# A minibinder against an SLT domain protein

The target is a transglycosylase SLT domain protein from an uncultured archaeon. Its site is mostly helical, running from Trp17 to Val28 and taking in Lys74 to Tyr78 and Glu84 to Arg99.

Target sequence: MKKLLFVIFMLCSAAAWAQDIYDNAELVTGCPAWILRGIAGTESGYNPAAVGDDGISVGMFQINERYHDERARKYGEYNPYNSEQAVLIAGYIMADNIRRLSDILDAIAAYRQGVTGVRKHGRTEWYVNKVYKYGVKKYHE

The 71-residue binder meets it with helices 2 and 3.

Starting binder: MTMEEKLAAALRKLERTVEEAGLPDDPGVQKLAARLDAFVRQSDDLGEAVSAVNSVIWIVKQAGKYREAQQ

Predicted structure:
């Protein structure tokens, strides 16, 4: 009896803080956690070490490091390979996209195309669908 | 310094960081602080508790910089 109660208590006694990086980012950036989770899946398959675009786009969120200094001046210094930090940068990029475009699907597409690209050409539906698939798994267009 | 003393110092630094960022009344920061408090109270590992507090300090600093950039 005592050993069973002890085991149950130990199994229920702690929450994994690091597993909440998406929820933490939503609370401070306003970008929904499911969008950030969807972007991470779409961009890297949740790989913190991912490298794309000939080394320019890095980390779980494939942040384009050409603009690192500008972002660091605006949002503070960050390490794009640290997923706790990178999720905040992605969240602030998304918050700006949401503010500038008003339509949430356009804002998601703008993570890939930029705001200008969405305004000029319309949103790329395959990207939005993939973000939804990783983020909520039940999105239908 | 003991881990209890490190935790107390980290919590004091968090309070100062929230004030310096201008975010003591921000709803997102308040909810984040509440989640952190629940985690710290439930944690049986003071090192993880200190690490979580330090993570939130960093988040609040970034939120403050983002808020300034919007002005």

Every structure and binding outcome here is computed, not measured. Each step changes binder residues in the template, the best design so far.

## Helix 2 and its neighbours

Step 1. What happens to predicted affinity when Arg35→Trp and Asp44→Tyr are introduced?

Result: It falls, and no reliable pose emerges. Arg35 forms a salt bridge with target Asp20 and a hydrogen bond to target Asn24. Tryptophan cannot supply that charge, though the change at Asp44, which has no steady contact, may also matter.

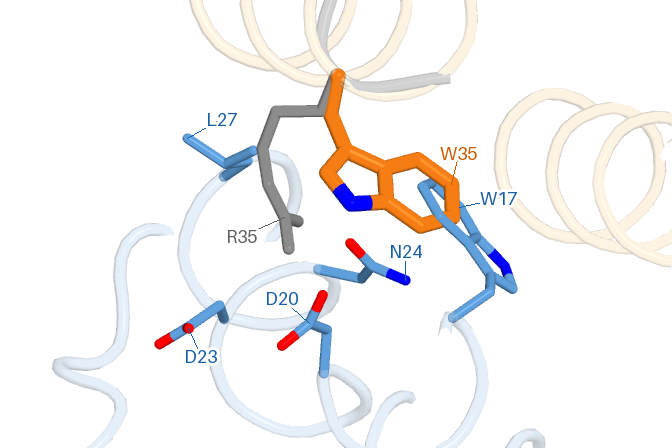
Arg35→Trp on the template's pose near target Asp20 and Asn24, with the old side chain gray, the new orange and the target blue. In every panel, a dashed line is a polar contact in that particular model; only those that persist from model to model count as bonds in the text.

Step 2. Do Leu32→Arg and Arg35→Phe do anything to predicted binding?

Result: Yes, they weaken it, leaving the pose uncertain. Leu32 rests against target Asn24. The pair puts a charge at this packing position while removing the one facing target Asp20.

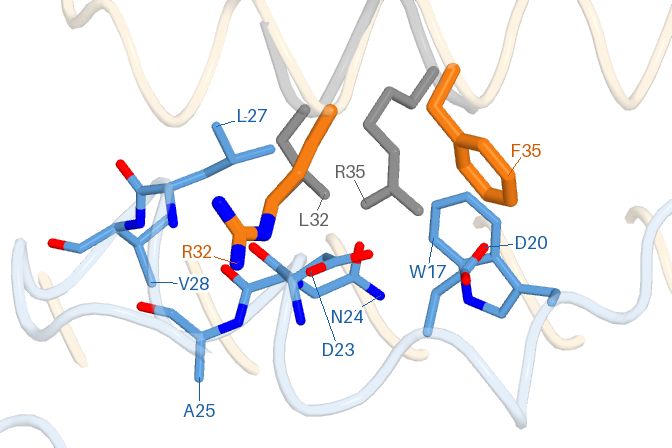
Leu32→Arg and Arg35→Phe on the template's pose, near target Asp20 and Asn24.

Step 3. Is modelled binding worse or better with Ala52→Val and Gln70→Asn?

Result: Worse, with no dependable placement. Ala52 sits against target Trp17, where branched valine may be awkward; Gln70 only grazes target Asp96 and Arg99.

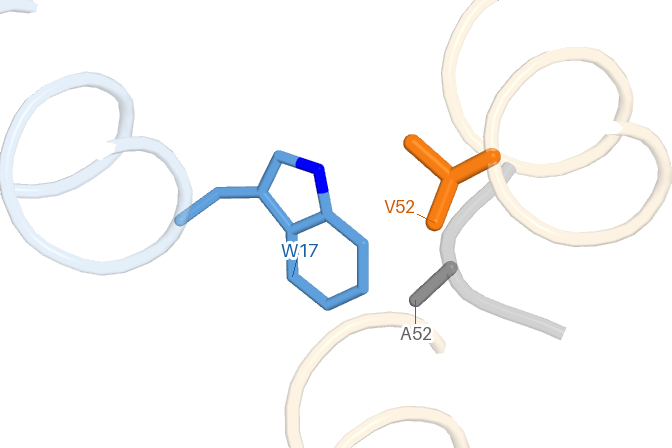
Ala52→Val beside target Trp17.

Step 4. Would swapping the template for the Lys31→Tyr, Ala63→Leu variant improve predicted binding?

Result: No, it is a setback, without a trustworthy pose. Lys31 lies against target Leu27, and Ala63's backbone hydrogen-bonds to target Tyr92. Either bulkier replacement might disturb the fit.

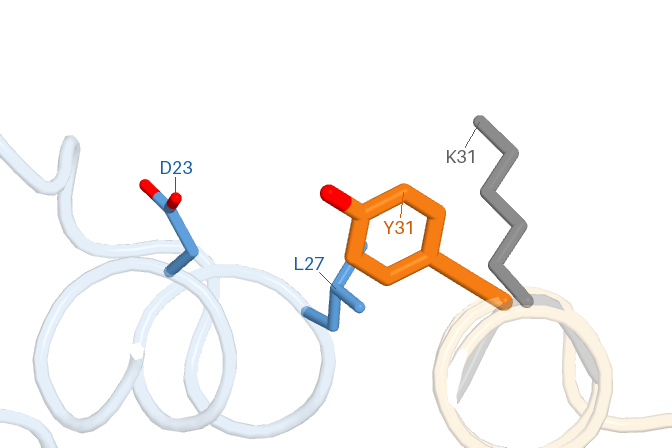
Lys31→Tyr on the template's pose, near target Asp23 and Leu27.

Step 5. True or false: Gly28→Glu, Arg35→Lys and Trp58→Pro would boost predicted affinity.

Result: False; it drops, and the pose is unresolved. Proline tends to break helices and gives up the ring that covers target Tyr78, Gln85 and Leu88, making it a plausible cause. Lysine keeps the charge at 35, and Gly28 merely brushes target Leu27.

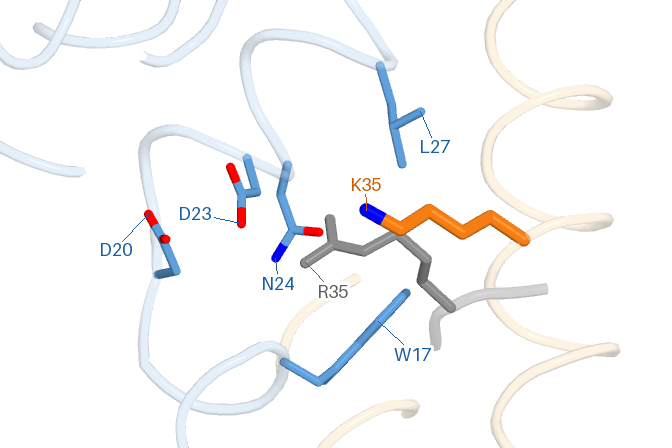
Arg35→Lys near target Trp17, Asp20 and Asn24.

## Helix 3 and the patch around target Trp17

Step 6. Would the Arg35→Leu, Tyr66→Trp variant be a stronger or weaker candidate?

Result: Weaker, the model suggests, with no convincing pose. Leucine cannot form a salt bridge with target Asp20. Tyr66 lies against target Tyr75 and Tyr92 and hydrogen-bonds to target Asp96, an arrangement tryptophan may not reproduce.

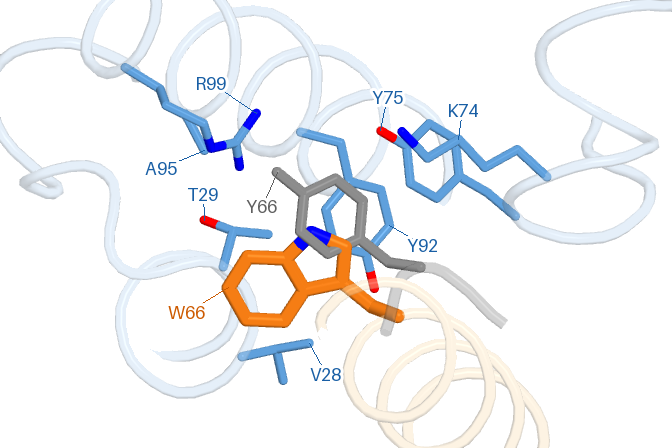
Tyr66→Trp near target Lys74, Tyr75 and Tyr92.

Step 7. What happens to computed affinity with Val29→Ala and Ser55→Asp?

Result: It falls, and the binder finds no clear position. Ser55 hydrogen-bonds to target Glu84, which would probably repel aspartate. Val29 only skims target Val28.

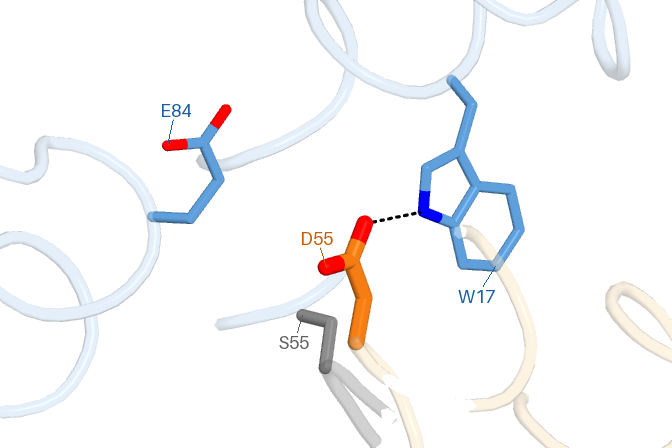
Ser55→Asp near target Trp17 and Glu84.

Step 8. Do Phe39→Ala, Tyr66→Leu and Gln70→Ala affect predicted binding at all?

Result: Yes, they weaken it, and no firm pose appears. Besides the peripheral Gln70, two aromatic rings go: one against target Trp17, the other against target Tyr75 and Tyr92. Either loss could matter.

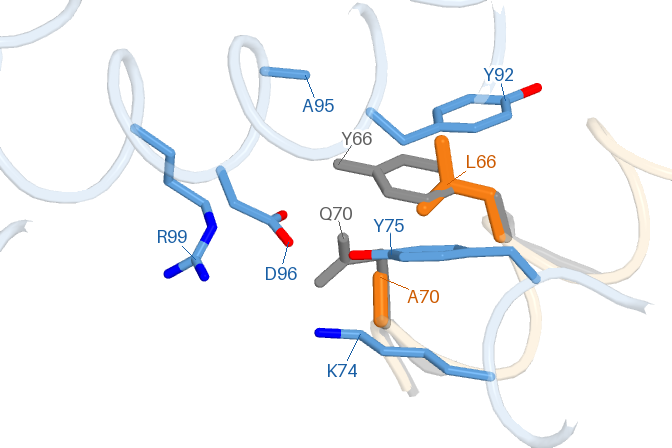
Tyr66→Leu and Gln70→Ala on the template's pose, near target Tyr75, Tyr92 and Asp96.

Step 9. Is predicted binding worse or better with Leu32→Tyr, Phe39→His and Ala52→Ile?

Result: Worse, with the pose in doubt. Phe39 and Ala52 both meet target Trp17, and Leu32 meets target Asn24. Enlarging two side chains while making another more polar may spoil this fit.

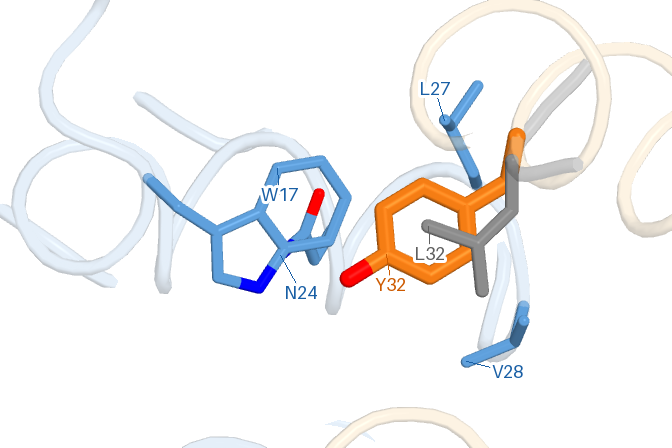
Leu32→Tyr on the template's pose, near target Trp17, Asn24 and Leu27.

Step 10. Would adopting Gln42→Thr and Trp58→Leu improve modelled binding?

Result: No, it is a lateral move, so the template stays. Of tryptophan's three target partners, Leu58 keeps only Gln85, and position 42 has no steady contact either way. Binder Arg35 and Gln62 also lose some packing. The large ring appears dispensable.

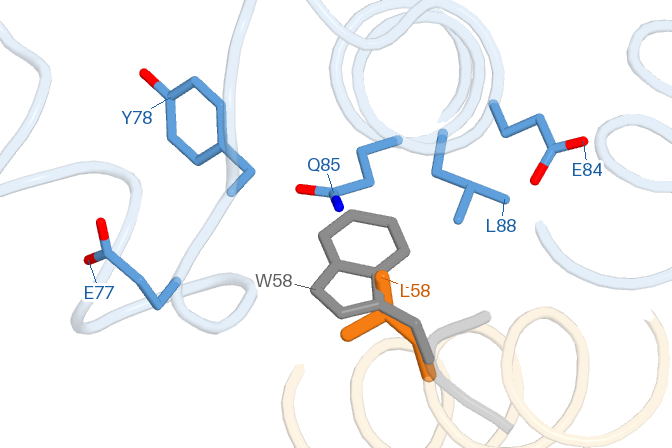
Trp58→Leu near target Tyr78, Gln85 and Leu88.

## Facing target Asp20 and Leu27

Step 11. True or false: Arg35→Lys alone would boost predicted affinity.

Result: True, it goes up, and this becomes the template. Lysine keeps the salt bridge to target Asp20 and the hydrogen bond to Asn24, and adds packing against target Trp17. Its slimmer tip may fit more easily. Step 5's loss therefore probably involves the accompanying changes.

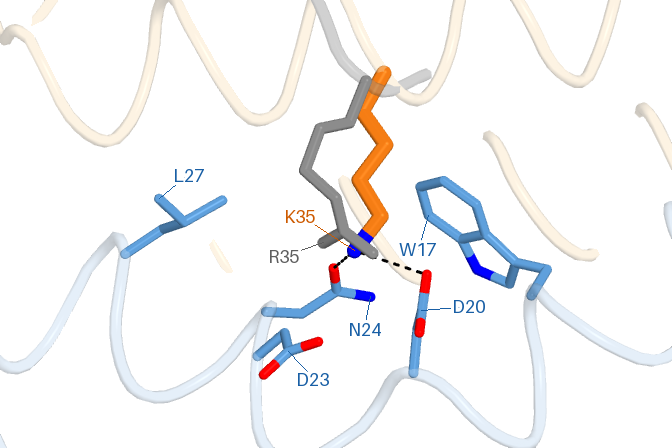
Arg35→Lys beside target Trp17, Asp20 and Asn24.

Step 12. Would the Ala9→Glu, Lys31→Gln, Val53→Ala variant be a stronger or weaker candidate?

Result: Stronger, by prediction, and all three changes carry forward. Gln31 rests on target Leu27 as lysine does, while positions 9 and 53 make no steady contact. Binder Gln62 gains a hydrogen bond to target Glu77's backbone, but no single change can be credited.

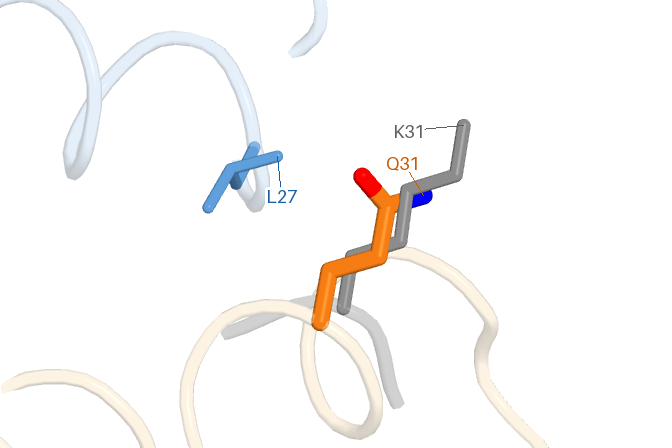
Lys31→Gln beside target Leu27.

## The target's Gly76 loop and the helix 2 face

Step 13. What happens to predicted affinity with Leu36→Ala, Gln62→Val and Ala63→Val?

Result: It falls sharply. Val62 lies against target Tyr75, Leu88 and Tyr92, but cannot make glutamine's hydrogen bonds to the target backbone at Gly76 and Glu77, which may be the cost. Ala36 still reaches target Trp17, Val63 presses on target Val28, and binder Trp58 loses target Tyr78.

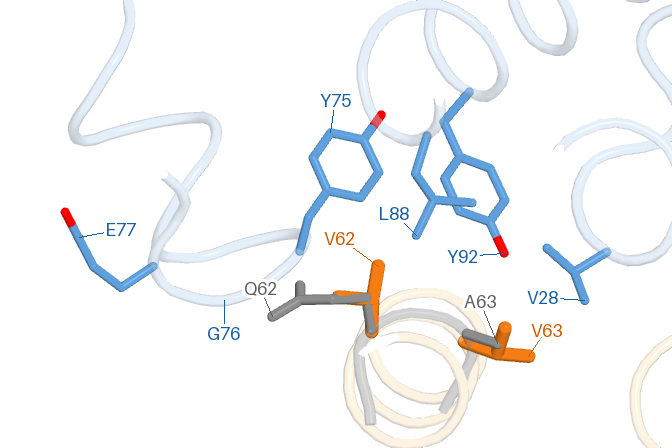
Gln62→Val and Ala63→Val near target Val28, Gly76, Glu77 and Tyr92.

Step 14. Does Gln62→His do anything to modelled binding?

Result: Not really; it is neutral and is not kept. Histidine retains the hydrogen bond to target Glu77's backbone and rests on target Tyr75 and Gly76, perhaps offsetting the lost bond to Gly76.

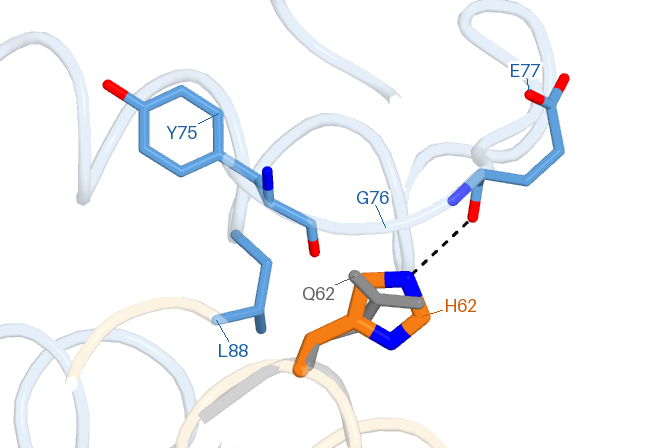
Gln62→His near target Tyr75, Gly76 and Glu77.

Step 15. Is predicted binding worse or better with Leu32→Gln and Ala69→Gly?

Result: Much worse. In the template, Leu32 nestles among target Trp17, Asn24 and Leu27; glutamine offers only a hydrogen bond to Asn24. Gly69 loses target Lys74. The binder shifts toward target Val28, and its Lys35 and Ser55 lose their bonds to target Asn24 and Glu84. Nonpolar packing may help hold the pose.

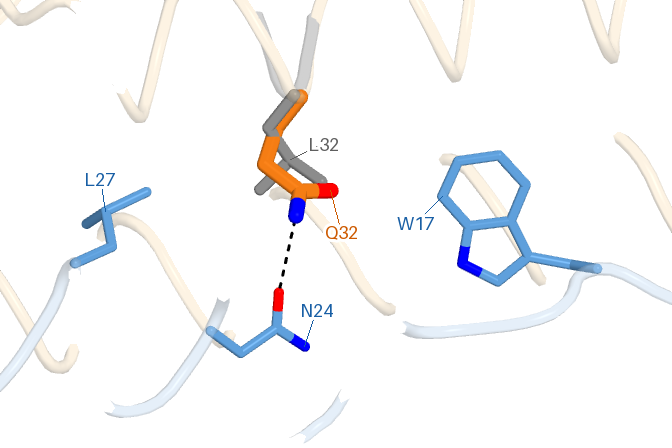
Leu32→Gln near target Trp17, Asn24 and Leu27, with the old binder laid onto the new pose.

Step 16. Would swapping in Phe39→His, Gln42→Met and Ala52→Val improve computed binding?

Result: No, it is a setback. His39 and Val52 still touch target Trp17, and Met42 reaches target Phe9. However, position 39 loses target Ala14, binder Leu36 loses Trp17, and binder Gln62 loses its bond to target Glu77. The fit around Trp17 seems sensitive to shape.

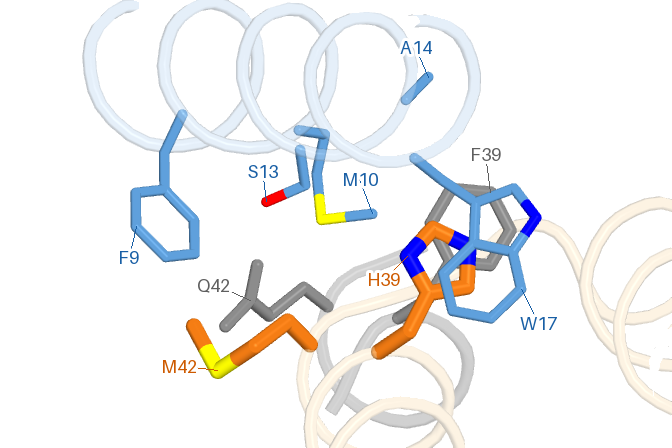
Phe39→His and Gln42→Met near target Phe9, Ala14 and Trp17.

Step 17. True or false: Trp58→Leu with Gln62→His would boost predicted affinity.

Result: True, it rises greatly, and both changes join the template. Leu58 lies against target Glu84 and Gln85, giving up Tyr78 and Leu88. His62 now reaches target Leu88 while touching Gly76 and bonding to Glu77's backbone. Neither change brings a gain in step 10 or 14, so they seem to cooperate, perhaps because the smaller leucine leaves histidine room one helical turn away.

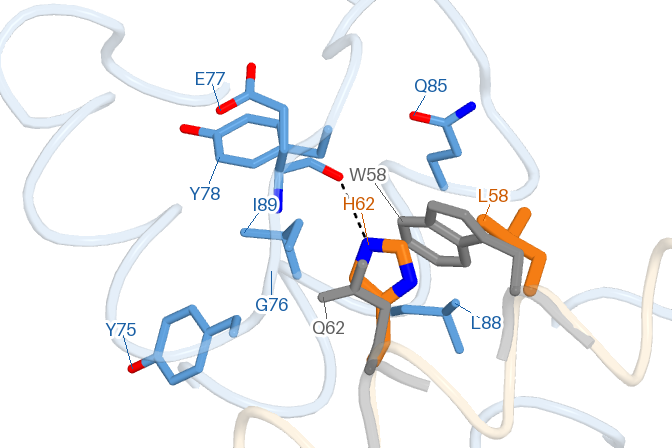
Trp58→Leu and Gln62→His near target Gly76, Glu77, Gln85 and Leu88.

Step 18. Would the Leu32→Ala, Lys35→Leu, Gln70→Leu variant be a stronger or weaker candidate?

Result: Far weaker, the model suggests, with no credible pose. Alanine is probably too short to span target Trp17, Asn24 and Leu27, and Leu35 cannot make polar bonds to target Asp20 or Asn24. Gln70 hardly touches the target.

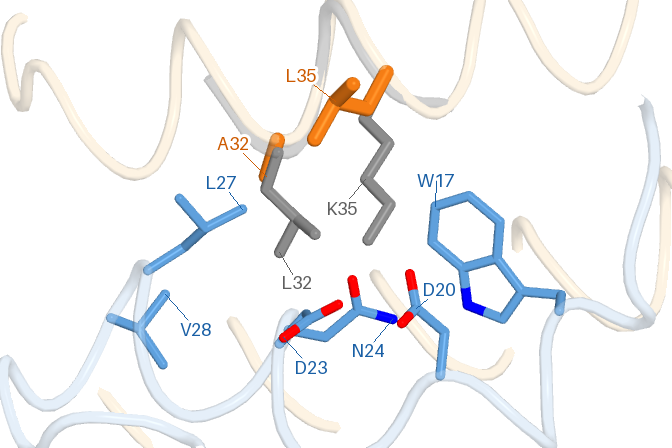
Leu32→Ala and Lys35→Leu on the template's pose, near target Trp17, Asp20 and Asn24.

## The whole interface

The best design comes from step 17 and carries Ala9→Glu, Lys31→Gln, Arg35→Lys, Val53→Ala, Trp58→Leu and Gln62→His. It is predicted to bind far better than the starting binder, with a confidently modelled interface.

Final binder: MTMEEKLAEALRKLERTVEEAGLPDDPGVQQLAAKLDAFVRQSDDLGEAVSAANSVILIVKHAGKYREAQQ

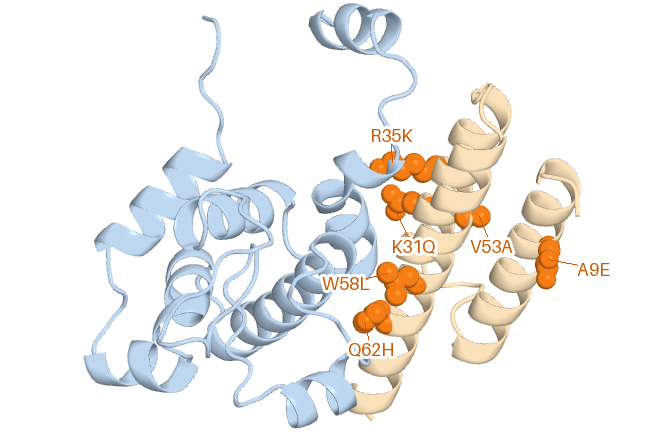
The final complex, with the target pale blue, the binder pale orange and changed side chains as orange spheres.

The predictions favor a close, largely nonpolar fit around target Trp17, supplied by binder Leu32, Leu36, Phe39, Ala52 and Val56. Beside it, they favor a positive charge at binder position 35, with lysine ahead of arginine, to engage target Asp20 and Asn24.

Along helix 3, the favored design has small, polar Ser55 bonding to target Trp17 and Glu84, and nonpolar Ile59 against target Val28 and Leu88. Leu58 works best paired with His62, which bonds to the target's loop backbone. Tyr66 offers both a ring for target Tyr75 and Tyr92 and a hydrogen bond to target Asp96.

The predictions discourage uncharged residues at binder position 35, replacing Leu32 or Phe39, enlarging Ala52 or Ala63, an acid at 55, proline in helix 3 and a nonpolar residue at 62. These warnings all come from combined changes, so each is an inference.